A tyrosine sits in a loop on the surface of this Holliday junction resolvase, beside a run of arginines on the neighbouring helix. The enzyme cuts four-way DNA junctions, and the site carries plenty of positive charge. Facing it is a 66-residue helical minibinder. Every structure and outcome here comes from computer prediction, with nothing measured at the bench.

Target: MSGNKSRRKGHDYERAIRKEFRNYGWKFCETSRYASKMIDNAKIDLVGTDPFAIQCKSTTNNPSYHKILDQMKPNKPMYKLIYHKRQGGREYVIMEKNDWLEILEMLTENNIIKPY

Starting binder: MTEEEEFEERLQYRLSFIYEDAQKTLMALAEEGIITLEEAQELLSDVNDQLADIEDAIMDAYDEKQ

In silico complex, binder last:
């Protein structure tokens, strides 16, 4: 795939994730490239998604998740997420296990998910 | 860094001035009560998306000439 088609797919995916966050209530969610150069330089592709710091990847291969997560530099404590779309349309969310365990603790302590 | 990557970074920097000017204009119009803050945000999001599309088109032209 040419670099131009890869750039457009990347932009399209970021906008799709932006739409999802806006639909769930993050009304001021925006792609970072022009909206915040500081956030874009921190390798975070969306602004206005607290408490989540989001990087979007639309690729045919498996990216190095640890490198991507390590390169993301939010300016405050946030849950770092990789939104990964593969060719063929399957999508994944990747995060640090300890961050997921923290979310899981909140879900169980607040009786949203019950460990039966 | 490649010549293409350097060009892309400079292009993004140049386009960011257009975004900043649009932001200043739209926020001023919202402060004056001509549009709401929500309308200003929606229009600014449209600017953001168009700049990304313009960047893609310019990169297409650059790559074709290389």
């Amino acid at each position: 795939m040419s670099g131009n088609k890869s750039r457009r797919k990347g932009h399209d995916y970021e906008r799709a994730i932006r739409k999802e966050f806006r639909n769930y209530g993050w009304k001021f969610c925006e792609t970072s490239r022009y909206a915040s150069k500081m956030i874009d330089n921190a390798k975070i592709d969306l602004v206005g998604t607290d408490p989540f710091a989001i990087q979007c990847k639309s690729t045919t291969n498996n990216p190095s998740y640890h490198k991507i997560l390590d390169q993301m530099k939010p300016n405050k404590p946030m849950y770092k997420l990789i939104y990964h779309k593969r060719q063929g349309g399957r999508e994944y969310v990747i995060m640090e296990k300890n961050d997921w365990l923290e979310i899981l603790e909140m879900l169980t302590e607040n009786n949203i998910i019950k460990p039966y | 860094m490649t010549e293409e990557e350097e060009f892309e970074e400079r292009l993004q920097y140049r386009l960011s001035f257009i975004y900043e000017d649009a932001q200043k204009t739209l926020m001023a119009l919202a402060e004056e009560g001509i549009i709401t803050l929500e309308e200003a945000q929606e229009l600014l999001s449209d600017v953001n998306d168009q700049l990304a599309d313009i960047e893609d088109a310019i990169m297409d032209a650059y790559d074709e000439k290389q």

That tyrosine is the target's Tyr34, and the binder's Leu15, Tyr19 and Leu51 rest against it. Acidic side chains along the binder's second helix pair with the target's arginines. Each candidate adds substitutions to the parent, the best design so far, and is compared with it.

L51I+E55F+D56K+D60W appears strongly detrimental to predicted binding. No reliable pose emerges. The three acids it removes paired with the target's Arg33 and Arg8, and the new lysine puts a positive charge where Arg8 would probably repel it.

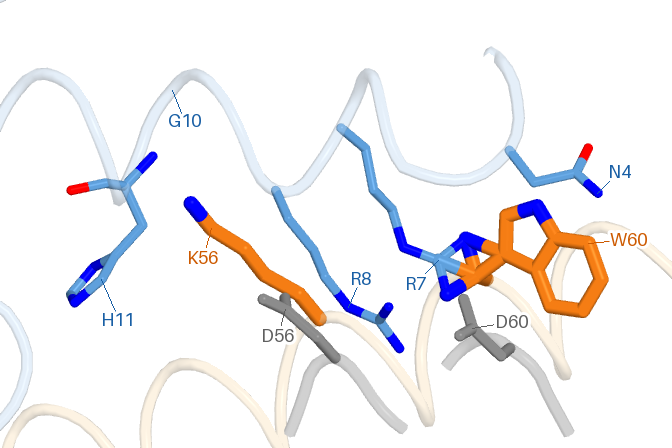
D56K and D60W near the target's Asn4, Arg7, Arg8 and His11, with old side chains gray, new ones orange and target residues blue. Throughout, dashed lines are the polar contacts of just the one model drawn; the text counts only contacts that most of the models share.

With Q12V+Q41S+D53E+D56Y, the binder is predicted to hold the target more tightly. The new Tyr56 lies against the target's Asn4, Arg7 and Arg8 and keeps a hydrogen bond to His11, while Glu53 takes over the salt bridge to Arg8. The binder's Val12 touches target Tyr34, and Ser41 hydrogen-bonds to target Arg22. Added packing with the charge pairing preserved may explain the gain. This becomes the parent.

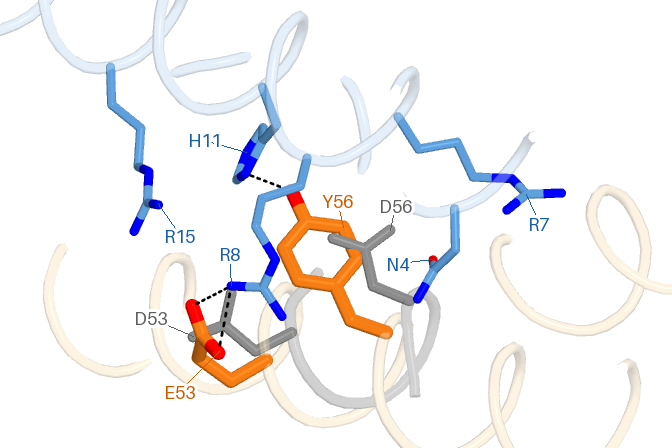
D56Y and D53E beside the target's Asn4, Arg7, Arg8, His11 and Arg15.

The predicted effect of Y19D+E38A+E55M+Y56H is a steep drop in binding. The binder cannot be placed with confidence. It gives up two tyrosines that packed against the target, along with Glu55, which linked to the target's Arg33 and Tyr34.

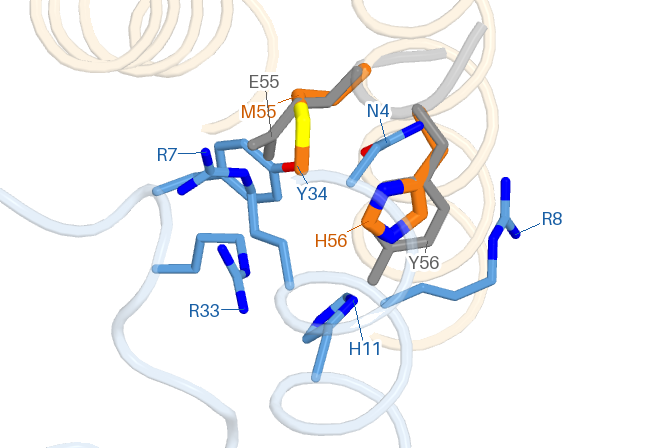
Y56H and E55M with the target's Arg7, Arg8, His11, Arg33 and Tyr34.

It seems that S41P+N48L+D49H+E55Y is highly unfavorable to predicted binding. Again the pose is uncertain. Leucine cannot make the side-chain hydrogen bonds that the binder's Asn48 offered the target's Glu30 and Thr31, and the acids facing target Arg18 and Arg33 are gone too.

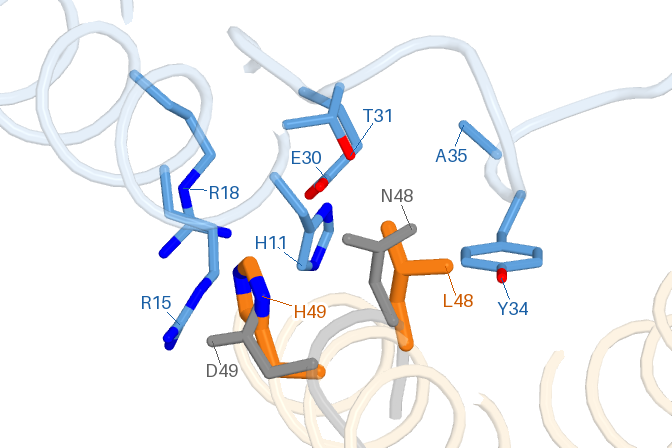
N48L and D49H near the target's Arg15, Arg18, Glu30 and Thr31.

E38V+A52K appears very harmful to modelled binding. Yet the new Lys52 forms a salt bridge with the target's Glu14 and hydrogen bonds to His11 and Thr31, while Val38 shifts its contact from target Lys27 to Phe28. These contacts do not explain the drop, though burying a positive charge near the target's Arg33 could be costly.

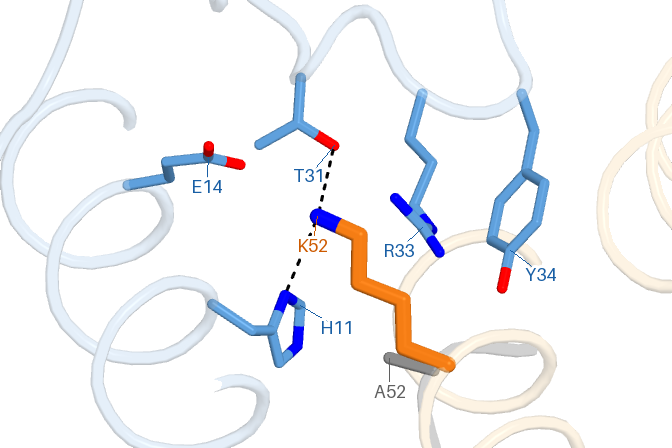
A52K among the target's His11, Glu14, Thr31, Arg33 and Tyr34.

With E4I+E9Q+L37Q+E55L, the predicted hold is much looser. The binder's Leu55 still touches target Arg33, but cannot reproduce glutamate's salt bridge to it or its hydrogen bond to Tyr34. Ile4 likewise gives up a salt bridge to target Arg7. Removing acids plausibly suits this basic surface poorly.

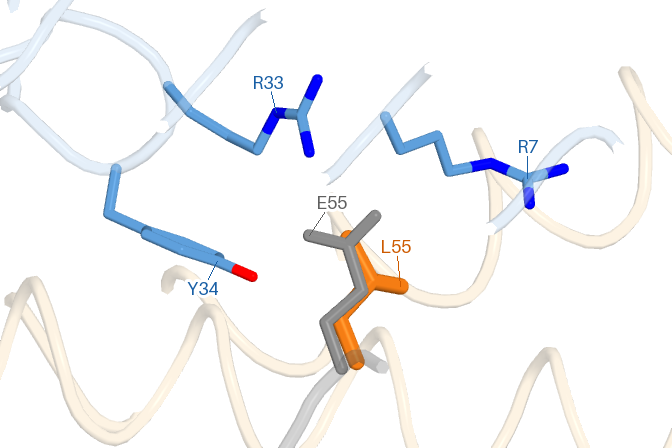
E55L beside the target's Arg7, Arg33 and Tyr34.

Under E8F+A52T+M59I, computed binding falls sharply. The binder's Thr52 and Ile59 keep their predecessors' contacts, but Phe8 finds no lasting partner where glutamate bridged the target's Arg7 and Arg33. The binder's Val12 also loses its packing, so the damage may lie along the first helix.

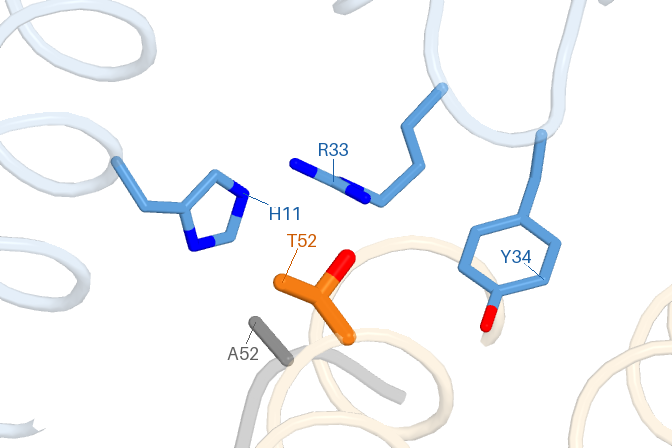
A52T beside the target's His11, Arg33 and Tyr34.

E38G+S41N+L51F+Y56D seems to weaken predicted binding greatly. The restored Asp56 pairs with the target's Arg7 and Arg8, but covers less of that helix than tyrosine did. Asn41 loses serine's hydrogen bonds, Gly38 leaves target Lys27, and Phe51 merely matches leucine's contacts with target Tyr34. New salt bridges are not enough to rescue this combination.

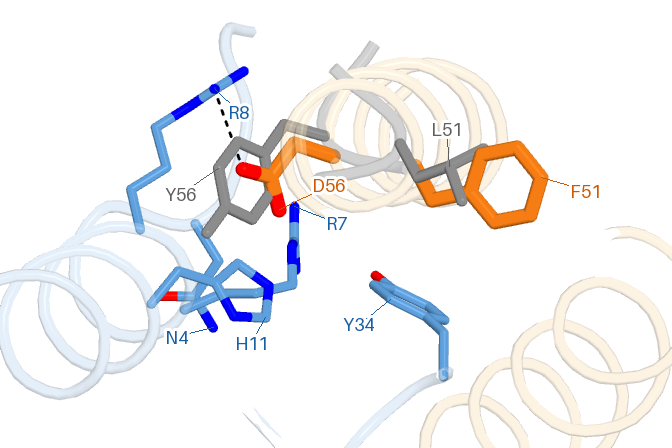
Y56D and L51F with the target's Asn4, Arg7, Arg8, His11 and Tyr34.

S16L+Y19M appears detrimental to predicted binding. The binder's Leu16 spreads across the target's Tyr34, Ala35 and Ser36, while Met19 keeps Tyr34 but loses Ala35. A flexible methionine may fit this loop less well than a flat ring, though either substitution could be responsible.

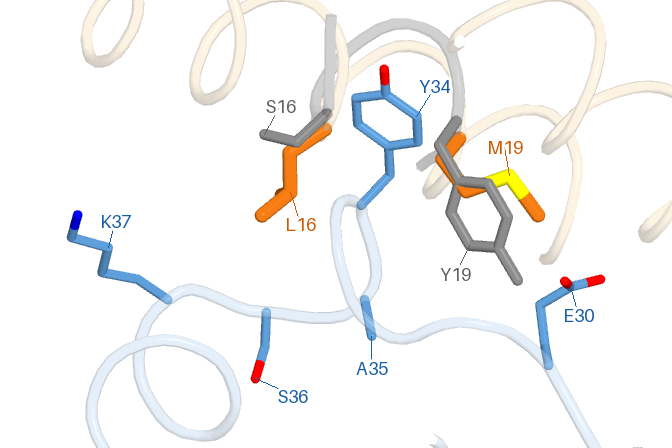
S16L and Y19M against the target's Tyr34, Ala35 and Ser36.

With S16N+S41P+D63R, the modelled grip tightens. The binder's Asn16 hydrogen-bonds to the backbone of target Tyr34, and Arg63 reaches target Asn4 where aspartate had no lasting contact. Pro41 gives up serine's hydrogen bonds but stays against target Phe28. Proline is often tolerated near the start of a helix, which is where this one sits. All three pass into the new parent.

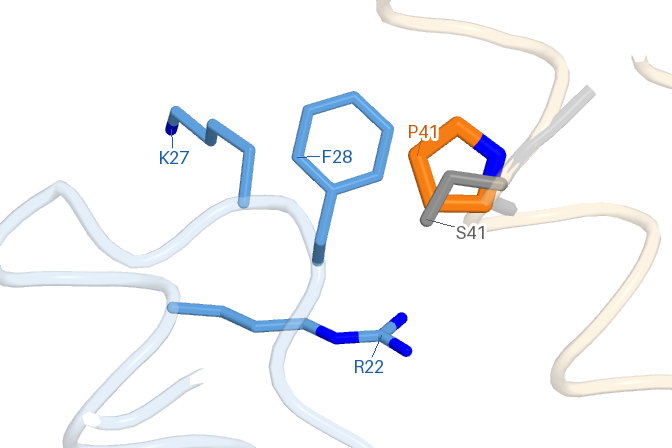
S41P beside the target's Arg22, Lys27 and Phe28.

The expected effect of N16S+L37K+N48V+Y56D is a large loss of binding. The binder's Val48 touches target Glu30 but loses the hydrogen bonds to it and Thr31. Asp56 only grazes the helix that tyrosine covered. Both losses are plausible causes, while Ser16 returns to packing against target Tyr34.

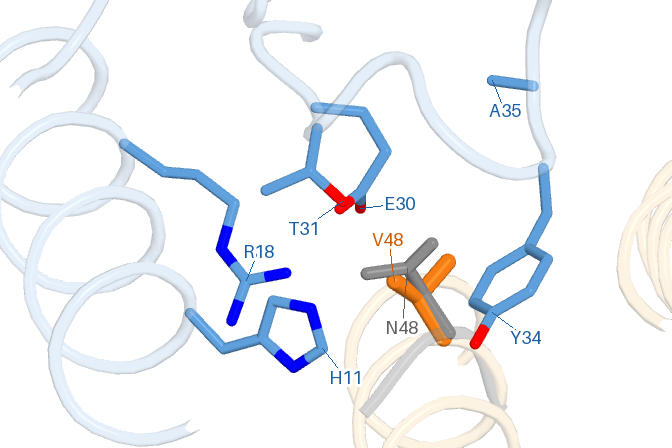
N48V beside the target's Glu30, Thr31 and Tyr34.

It seems that E9V+Y13V+E53K+D60Y sets predicted binding far back. None of the four new side chains holds a contact. The binder loses Asp60's hydrogen bond to target Asn4 and Glu53's salt bridge to target Arg8, and reversing that charge probably adds repulsion.

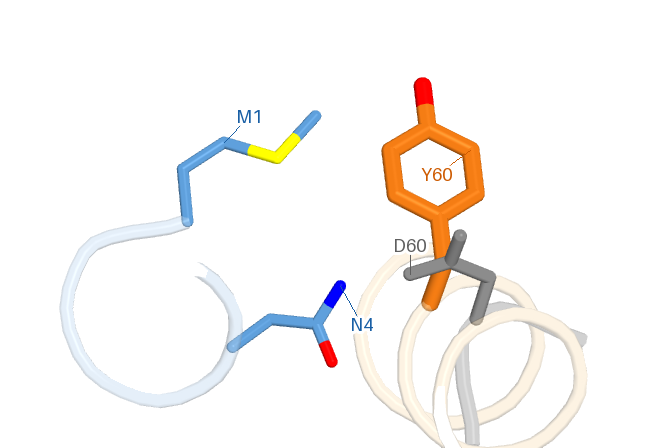
D60Y near the target's Met1 and Asn4.

L44R+D60Y+R63Q appears to reduce computed binding. The binder's Asp60 and Arg63 both hydrogen-bonded to the target's Asn4, and neither replacement does. Tyr60 leans on target Met1 instead, and Arg44 only brushes target Phe28. That end of the interface seems to prefer polar partners that can reach Asn4.

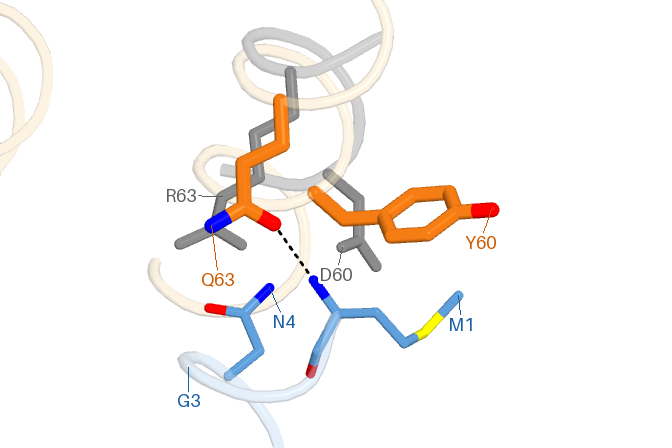
D60Y and R63Q near the target's Met1, Gly3 and Asn4.

With V12Q+P41S, which restores earlier residues at both positions, the predicted hold loosens. Each gains a hydrogen bond, Gln12 to the target's Lys37 and Ser41 to the backbone of target Lys27. However, Gln12 loses valine's contact with target Tyr34. Exposed hydrogen bonds compete with water, so they may be worth less than that packing.

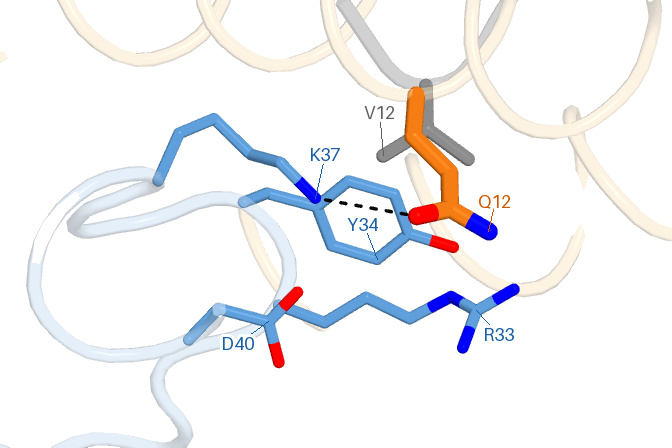
V12Q beside the target's Arg33, Tyr34 and Lys37.

The modelled effect of N16S+A52Y is improved binding. Where alanine touched only the target's Tyr34, the new Tyr52 also packs against His11, Arg15 and Arg33 and hydrogen-bonds to Thr31. Ser16 trades a hydrogen bond for packing against target Tyr34. A large, uncharged ring spanning the target's helix and loop is the likelier source of the gain, although the two substitutions are not separated. The pair is carried forward.

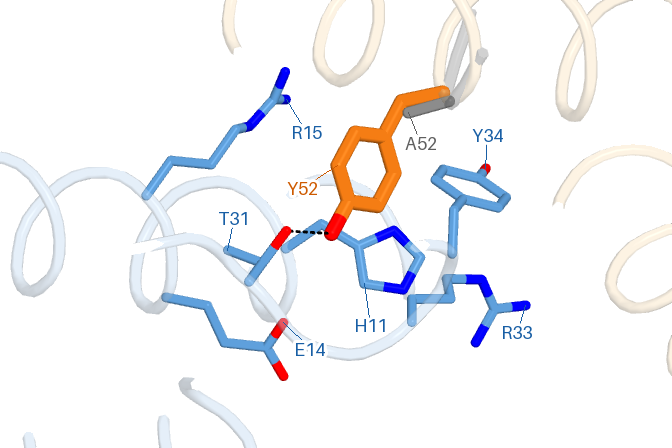
A52Y among the target's His11, Arg15, Thr31, Arg33 and Tyr34.

Y13D+Y52I+E55W+Y56T seems highly unfavorable to predicted binding. No dependable pose is found. Isoleucine and threonine are short and branched, and probably cannot cover the surface that the binder's Tyr52 and Tyr56 did. Its Glu55 and Tyr13 are lost as well.

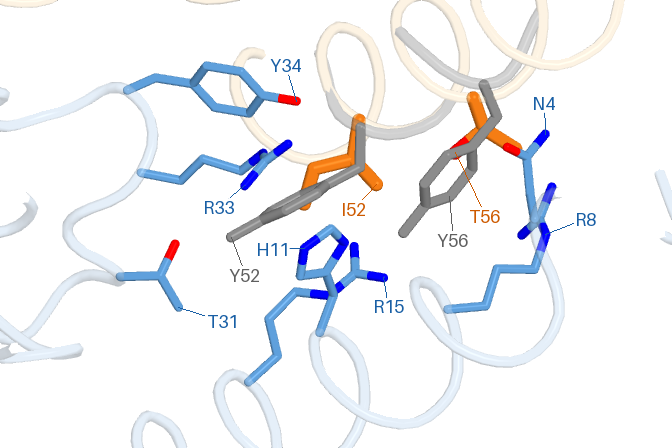
Y52I and Y56T, laid onto the parent's pose, near the target's Arg8, His11, Arg15, Arg33 and Tyr34.

V12Y+E53W+E55P appears severely detrimental to modelled binding. This candidate also lacks a trustworthy pose. It removes the acids paired with the target's Arg8 and Arg33, and a proline in the middle of the binder's second helix is likely to distort it.

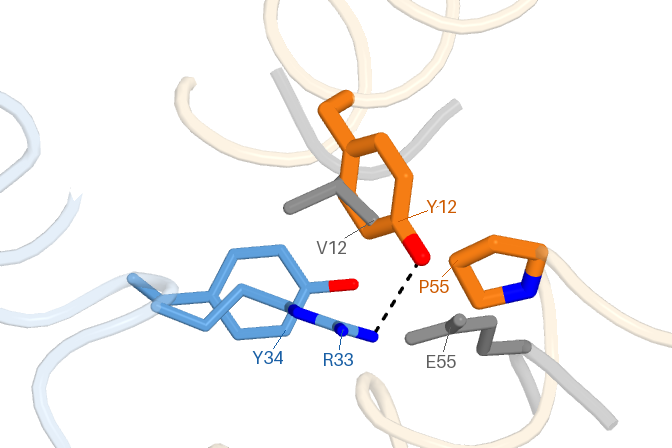
V12Y and E55P near the target's Arg33 and Tyr34.

The best design overall is the one made by N16S+A52Y. It differs from the start by Q12V+Q41P+A52Y+D53E+D56Y+D63R, and is predicted to bind far better, with a confidently modelled interface.

Final binder: MTEEEEFEERLVYRLSFIYEDAQKTLMALAEEGIITLEEAPELLSDVNDQLYEIEYAIMDAYREKQ

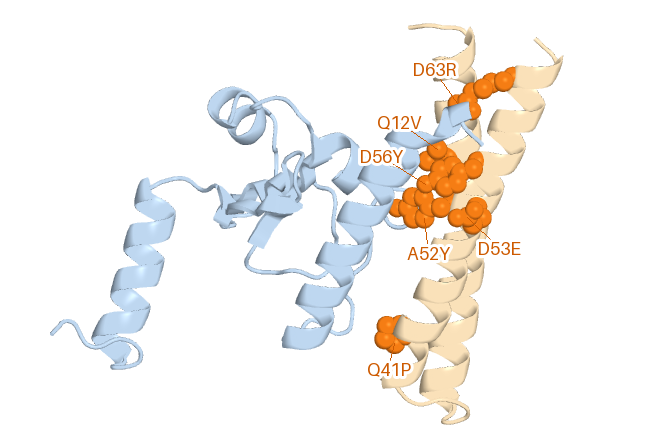
The final complex, with the target pale blue, the binder pale orange and side chains that differ from the start as orange spheres.

The predictions favor a binder that combines aromatic packing with well-placed acids. Its Tyr52 spans the target's helix and loop, and its Tyr56 lies along the target's Asn4, Arg8 and His11. Its Val12, Leu15, Ser16, Tyr19 and Leu51 surround target Tyr34, and Pro41 rests on target Phe28. Acids at binder positions 8, 49, 53 and 55 meet the arginines, Asn48 hydrogen-bonds to the target's Glu30 and Thr31, and Asp60 and Arg63 share target Asn4.

The predictions disfavor lysine at binder positions 52, 53 and 56, smaller side chains in place of Tyr52 and Tyr56, and nonpolar ones in place of Asn48. Every candidate that replaces Glu55 fares far worse. Since substitutions always come in groups, these preferences are inferences, but together they favor adding packing while keeping the acids that face the target's arginines.